Interviewer: The target is an HTH marR-type domain-containing protein: MNHDANPGFLFADIGRLMRQRFQQQLDHSELTYAQARALIYISRYPGSRQVELAELMEIQPITLARLIDLLQQQQLVERRADPRDRRAYRLHTTAAAQNPLQQIRQIGAGIYEQMMDGLDARQRDELASSLVQIRSNLSGSQTPASTHPEPQPI

The starting nanobody, numbered sequentially, is: QVQLVESGGGLVQPGGSLRLSCAASGFIDGIDQVAWFRQAPGKEREGVSWLNLDVSRTTYVDSVKDRFTISRHNANNTVYLQMNMLKPEDTAIYYCAAEELLLILGVPLFEYYWGQGTQVTVSS

Designer: All structures and binding changes here are computed predictions, not measurements.

Interviewer: What does Q33D+L53V+T59Y+L103Y do to the binder?

Designer: It is strongly disfavored by the calculation, so the starting design remains the parent. There, binder Q33 and T59 hydrogen-bond to target R105 and Q98, while L53 and L103 rest against target I154 and Y41. The variant has no reliable placement on the target, so its new contacts are unknown, and no single mutation can be blamed.

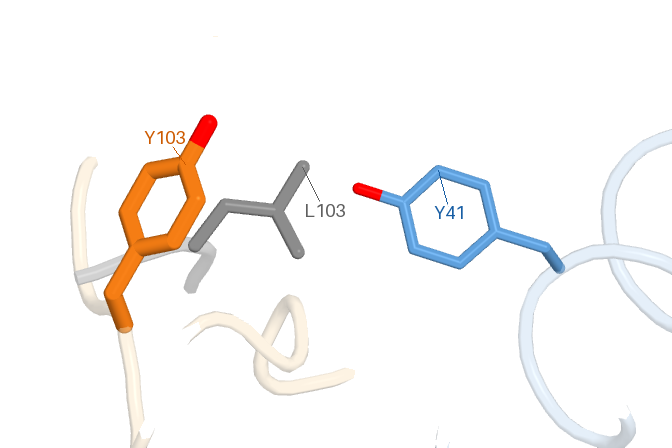
L103Y beside target Y41, with the old side chain gray, the new one orange and target residues blue. In every panel, a dashed line is a polar contact in that particular model; only those that persist from model to model count as bonds in the text.

Interviewer: How about L53N+L101E?

Designer: That pair is expected to reduce affinity greatly. The parent's leucines lie against target I154 and R44, respectively. A glutamate might seem suited to R44, but binder D32 and D54 already form salt bridges with it, so a third acid could crowd like charges together. That is conjecture, since the variant's position is uncertain.

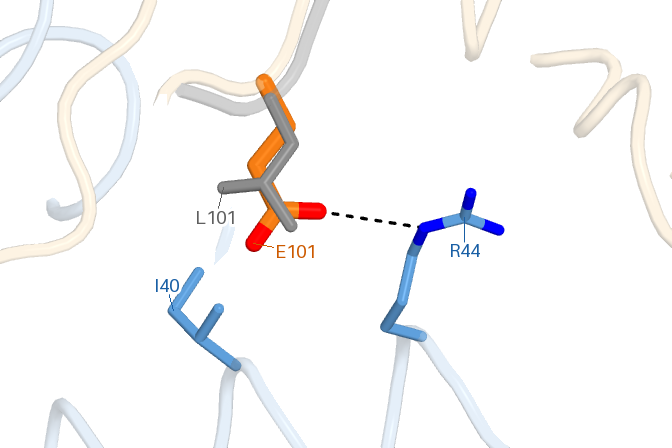
L101E with target I40 and R44.

Interviewer: And W50N+L109Q?

Designer: It is far inferior by the score, with no dependable bound structure. Binder L109, in CDR3, normally sits in a hydrophobic pocket of target M18, F22, G108, I111, Y112 and M115, where burying a polar amide would probably be costly. W50N also removes the broad CDR2 ring that covers target Q98 and Q102.

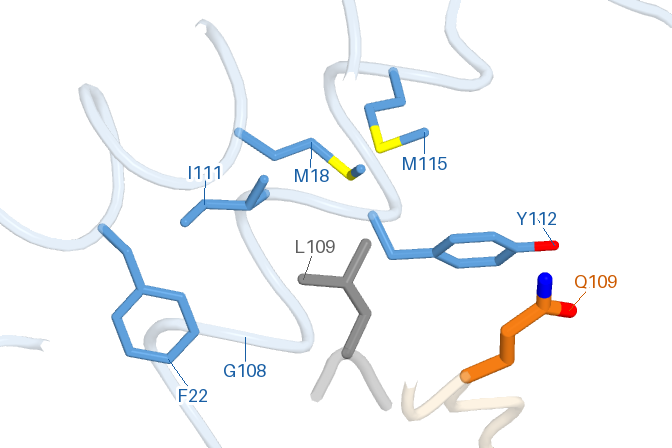
L109Q, laid onto the parent's pose, among target M18, F22, I111, Y112 and M115.

Interviewer: What happens with W50F+L53I+G106V+P108V?

Designer: The calculation heavily disfavors it. In the parent, the G106 backbone hydrogen-bonds to target R37, and P108 nestles against target Y33, R37 and I40. Glycine and proline have unusual backbone preferences, so two valines could reshape CDR3. No clear arrangement emerges to confirm that, and the CDR2 mutations may contribute.

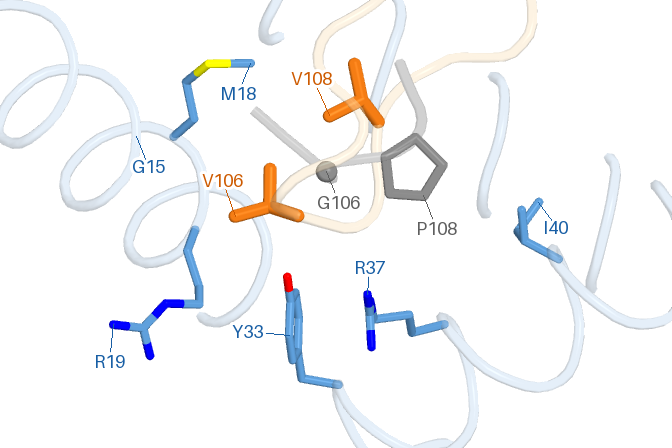
P108V and G106V near target M18, Y33, R37 and I40.

Interviewer: What about L53F+L102Y+G106Y+F110W?

Designer: Affinity is expected to fall sharply. Binder L102 ordinarily touches target Y112, and F110 fits among target I40, R105, G108 and A109. All four replacements add aromatic bulk, possibly more than the site can accommodate, though the complex is too uncertain to locate any clash.

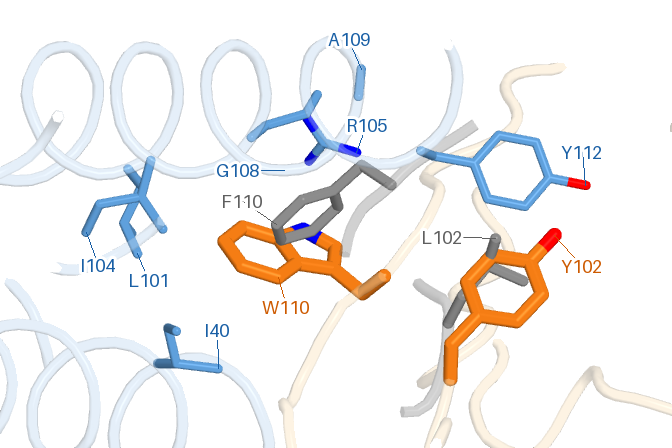
F110W and L102Y with target I40, R105, A109 and Y112.

Interviewer: How does G106M+Y112G fare?

Designer: By the score it is much inferior, and its placement is unresolved. It adds a long side chain where the binder backbone meets target R37, and removes the binder tyrosine that leans on target A109. Either could unsettle CDR3.

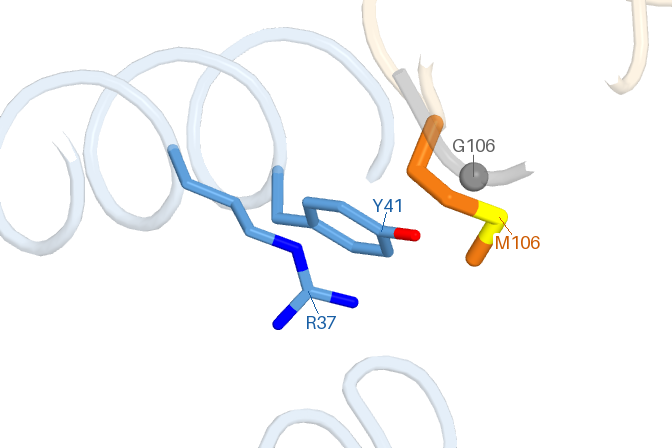
G106M beside target R37 and Y41.

Interviewer: And L53F+D54T+V107L+F110S?

Designer: This variant is strongly disfavored by the calculation. D54T removes a charge that pairs with target R44, F110S removes a well-surrounded ring, and V107L enlarges a residue tucked against target M18, F22 and Y33. Each is a plausible cost, but there is no trustworthy structure to inspect.

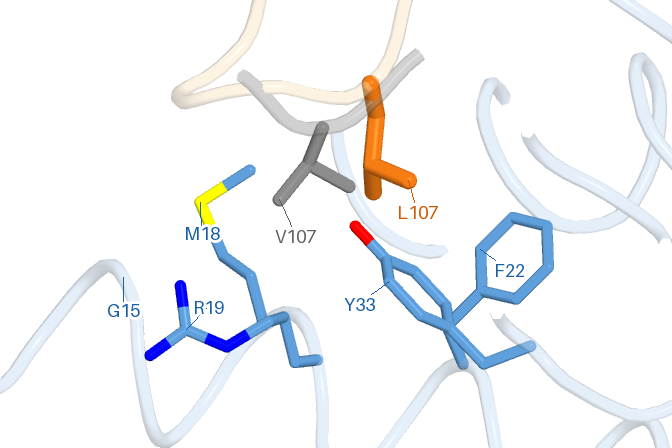
V107L among target M18, R19, F22 and Y33.

Interviewer: What comes of D54N+G106A?

Designer: A large reduction in affinity is expected, with no settled binding mode. Although both mutations are conservative, asparagine cannot keep the salt bridge to target R44, and even a methyl group might disturb the backbone's approach to target R37. Every variant so far replacing binder G106 does badly, but always with other mutations present.

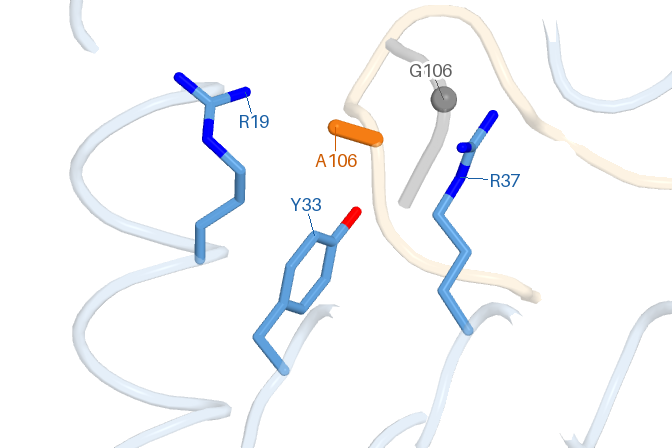
G106A near target R19, Y33 and R37.

Interviewer: How about W50N+E99T+L109M+E111F?

Designer: It is far inferior by the score. E99T gives up a salt bridge to target R105, and W50N again removes the ring over target Q98 and Q102. L109M keeps the pocket residue hydrophobic, and E111F offers target Y112 an aromatic neighbor, but whether either fits is unknown because the binder cannot be placed reliably.

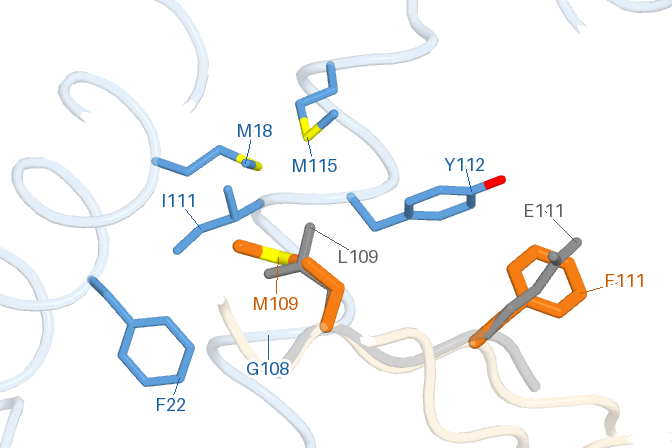
L109M and E111F with target M18, F22, I111 and Y112.

Interviewer: What does Q33N+E111K do?

Designer: It is favored by the calculation and becomes the parent. In CDR1, the shorter N33 only grazes target R105, losing the hydrogen bond Q33 makes. Binder K111 lies against target Y112 just as the glutamate does. These contacts do not explain the gain, though they suggest that neither that hydrogen bond nor an acid at binder position 111 is essential.

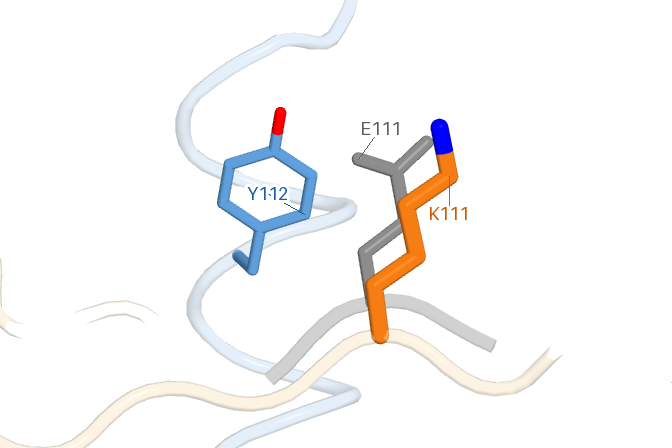
E111K beside target Y112.

Interviewer: From that parent, what about L109F+F110Y?

Designer: It is inferior by the score. Binder F109 stays in the pocket but loses target F22, while Y110 loses target G108. Nearby, binder I104 and L105 lose contact with target M115 and I14, respectively. The larger side chains may shift the loop, loosening its fit beyond the mutated positions.

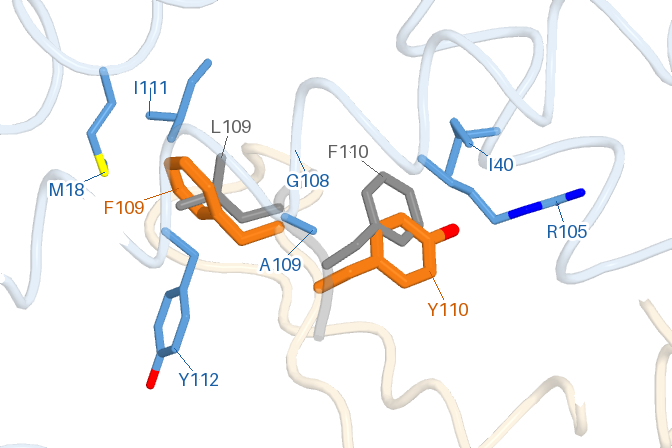
L109F and F110Y among target M18, I40, R105, I111 and Y112.

Interviewer: And E99D+V107L+F110Y+Y112N?

Designer: That combination is expected to reduce affinity severely. E99D keeps the charge but shortens its reach toward target R105, and Y112N removes the ring beside target A109. V107L and F110Y enlarge two central CDR3 residues. With the bound geometry undetermined, these remain only possible causes.

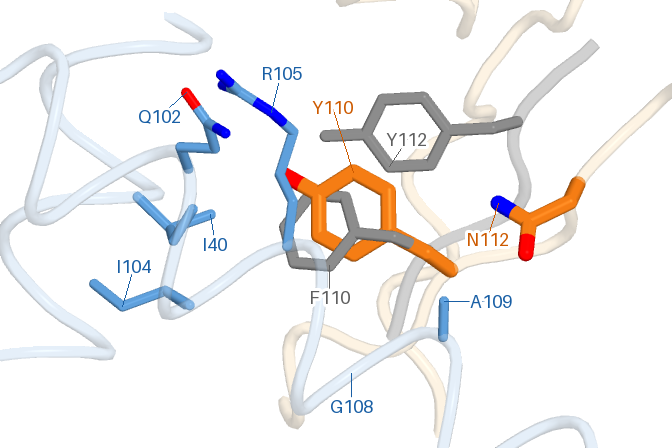
F110Y and Y112N near target I40, R105, G108 and A109.

Interviewer: How does P108G+Y112A compare?

Designer: The calculation disfavors it by a wide margin and yields no convincing complex. The mutations strip away the proline against target Y33, R37 and I40 and the tyrosine against target A109. Glycine may also make the loop more flexible and so costlier to hold in place.

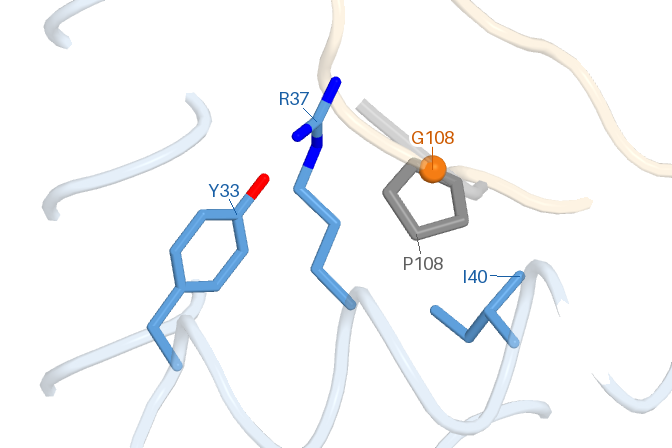
P108G with target Y33, R37 and I40.

Interviewer: What happens with G30E+V55A+S56D+R57Y?

Designer: It is expected to enhance affinity, and all four mutations carry forward. In CDR2, the old R57 touches target P46 and hydrogen-bonds to target H92, but sits near another positive charge, target R80. Y57 keeps both contacts, lays its ring against H92 and hydrogen-bonds to R80. Relief of repulsion is a plausible reason, though R57Y is not tested alone. Binder A55 still reaches target P46, while E30 and D56 make no lasting contact. Binder F110 also gains a backbone hydrogen bond with target G108.

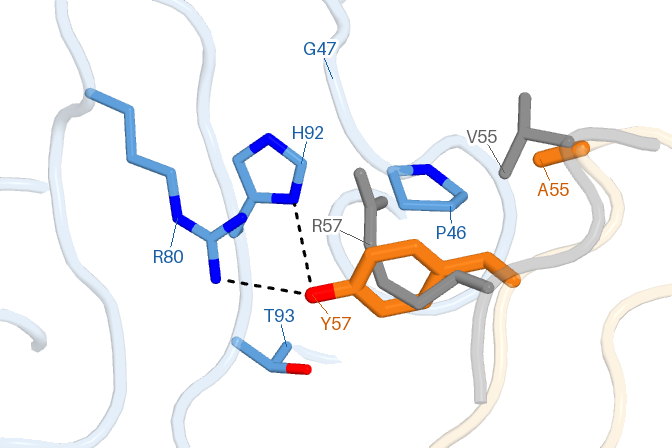
R57Y and V55A near target P46, R80 and H92.

Interviewer: What about Y57I+L109T?

Designer: This pair is disfavored by the calculation, so the parent stands. Binder I57 keeps target P46 but, lacking the ring and hydroxyl, loses H92 and R80. The smaller, more polar T109 retains only target I111 and Y112, apparently underfilling the pocket. Elsewhere, binder L101 picks up target I40, while L105 loses target M18.

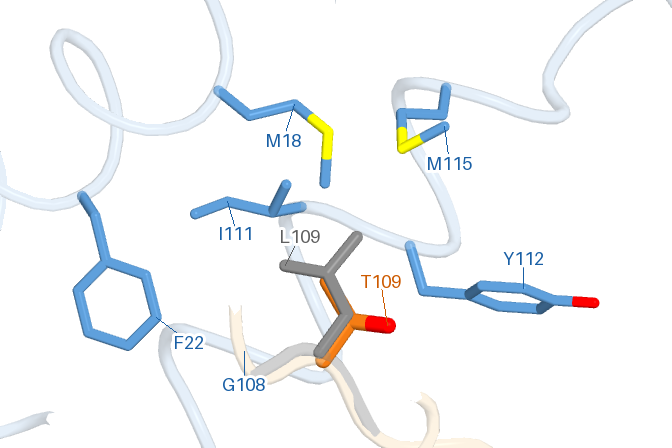
L109T among target M18, F22, I111 and Y112.

Interviewer: And I28L+E100Q?

Designer: It is superior by the score and becomes the parent. Neither binder position, 28 in CDR1 or 100 in CDR3, consistently touches the target before or after, and binder Y57 loses its hydrogen bond to target R80. The contacts leave this improvement unexplained.

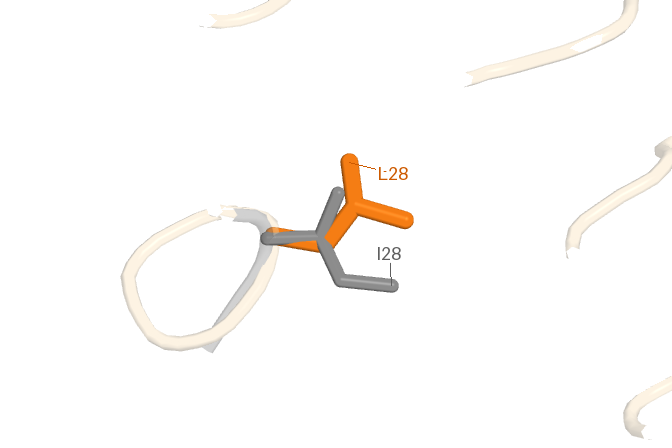
I28L, with no target residue close enough to be drawn.

Interviewer: Which design is best overall?

Designer: The one carrying I28L+G30E+Q33N+V55A+S56D+R57Y+E100Q+E111K, which is far superior to the start by the score and has a confidently predicted interface: QVQLVESGGGLVQPGGSLRLSCAASGFLDEIDNVAWFRQAPGKEREGVSWLNLDADYTTYVDSVKDRFTISRHNANNTVYLQMNMLKPEDTAIYYCAAEQLLLILGVPLFKYYWGQGTQVTVSS

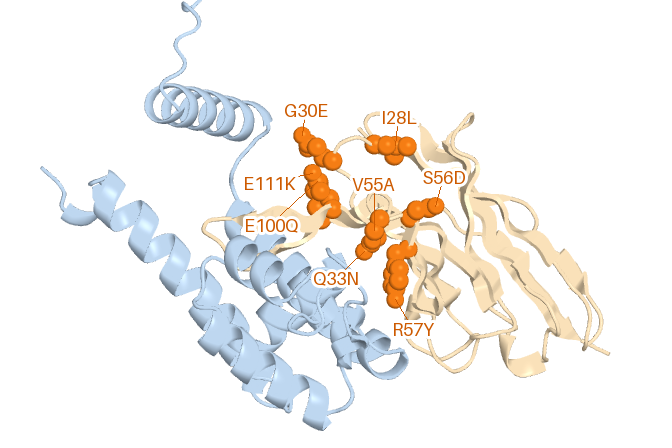
The whole final complex, with the target pale blue, the binder pale orange and side chains that differ from the start as orange spheres.

Interviewer: So what does this target want from a binder?

Designer: The predictions favor a closely fitted, hydrophobic CDR3 against the target's helices. Binder I104, L105, V107 and L109 supply aliphatic side chains around target M18, F110 puts a plain aromatic ring between target I40 and A109, and G106 and P108 meet target R37. Around that core, they favor keeping acids at binder 32 and 54 for target R44 and at 99 for target R105, along with aromatic W50 and Y112. Beside target R80 and H92, the favored designs have tyrosine at binder 57.

The predictions argue against enlarging G106 or F110, replacing P108, making L109 polar or bulky, and removing the salt bridges, although each warning comes from combined mutations. Every predicted gain leaves binder residues 101 through 110 intact and changes the positions around them.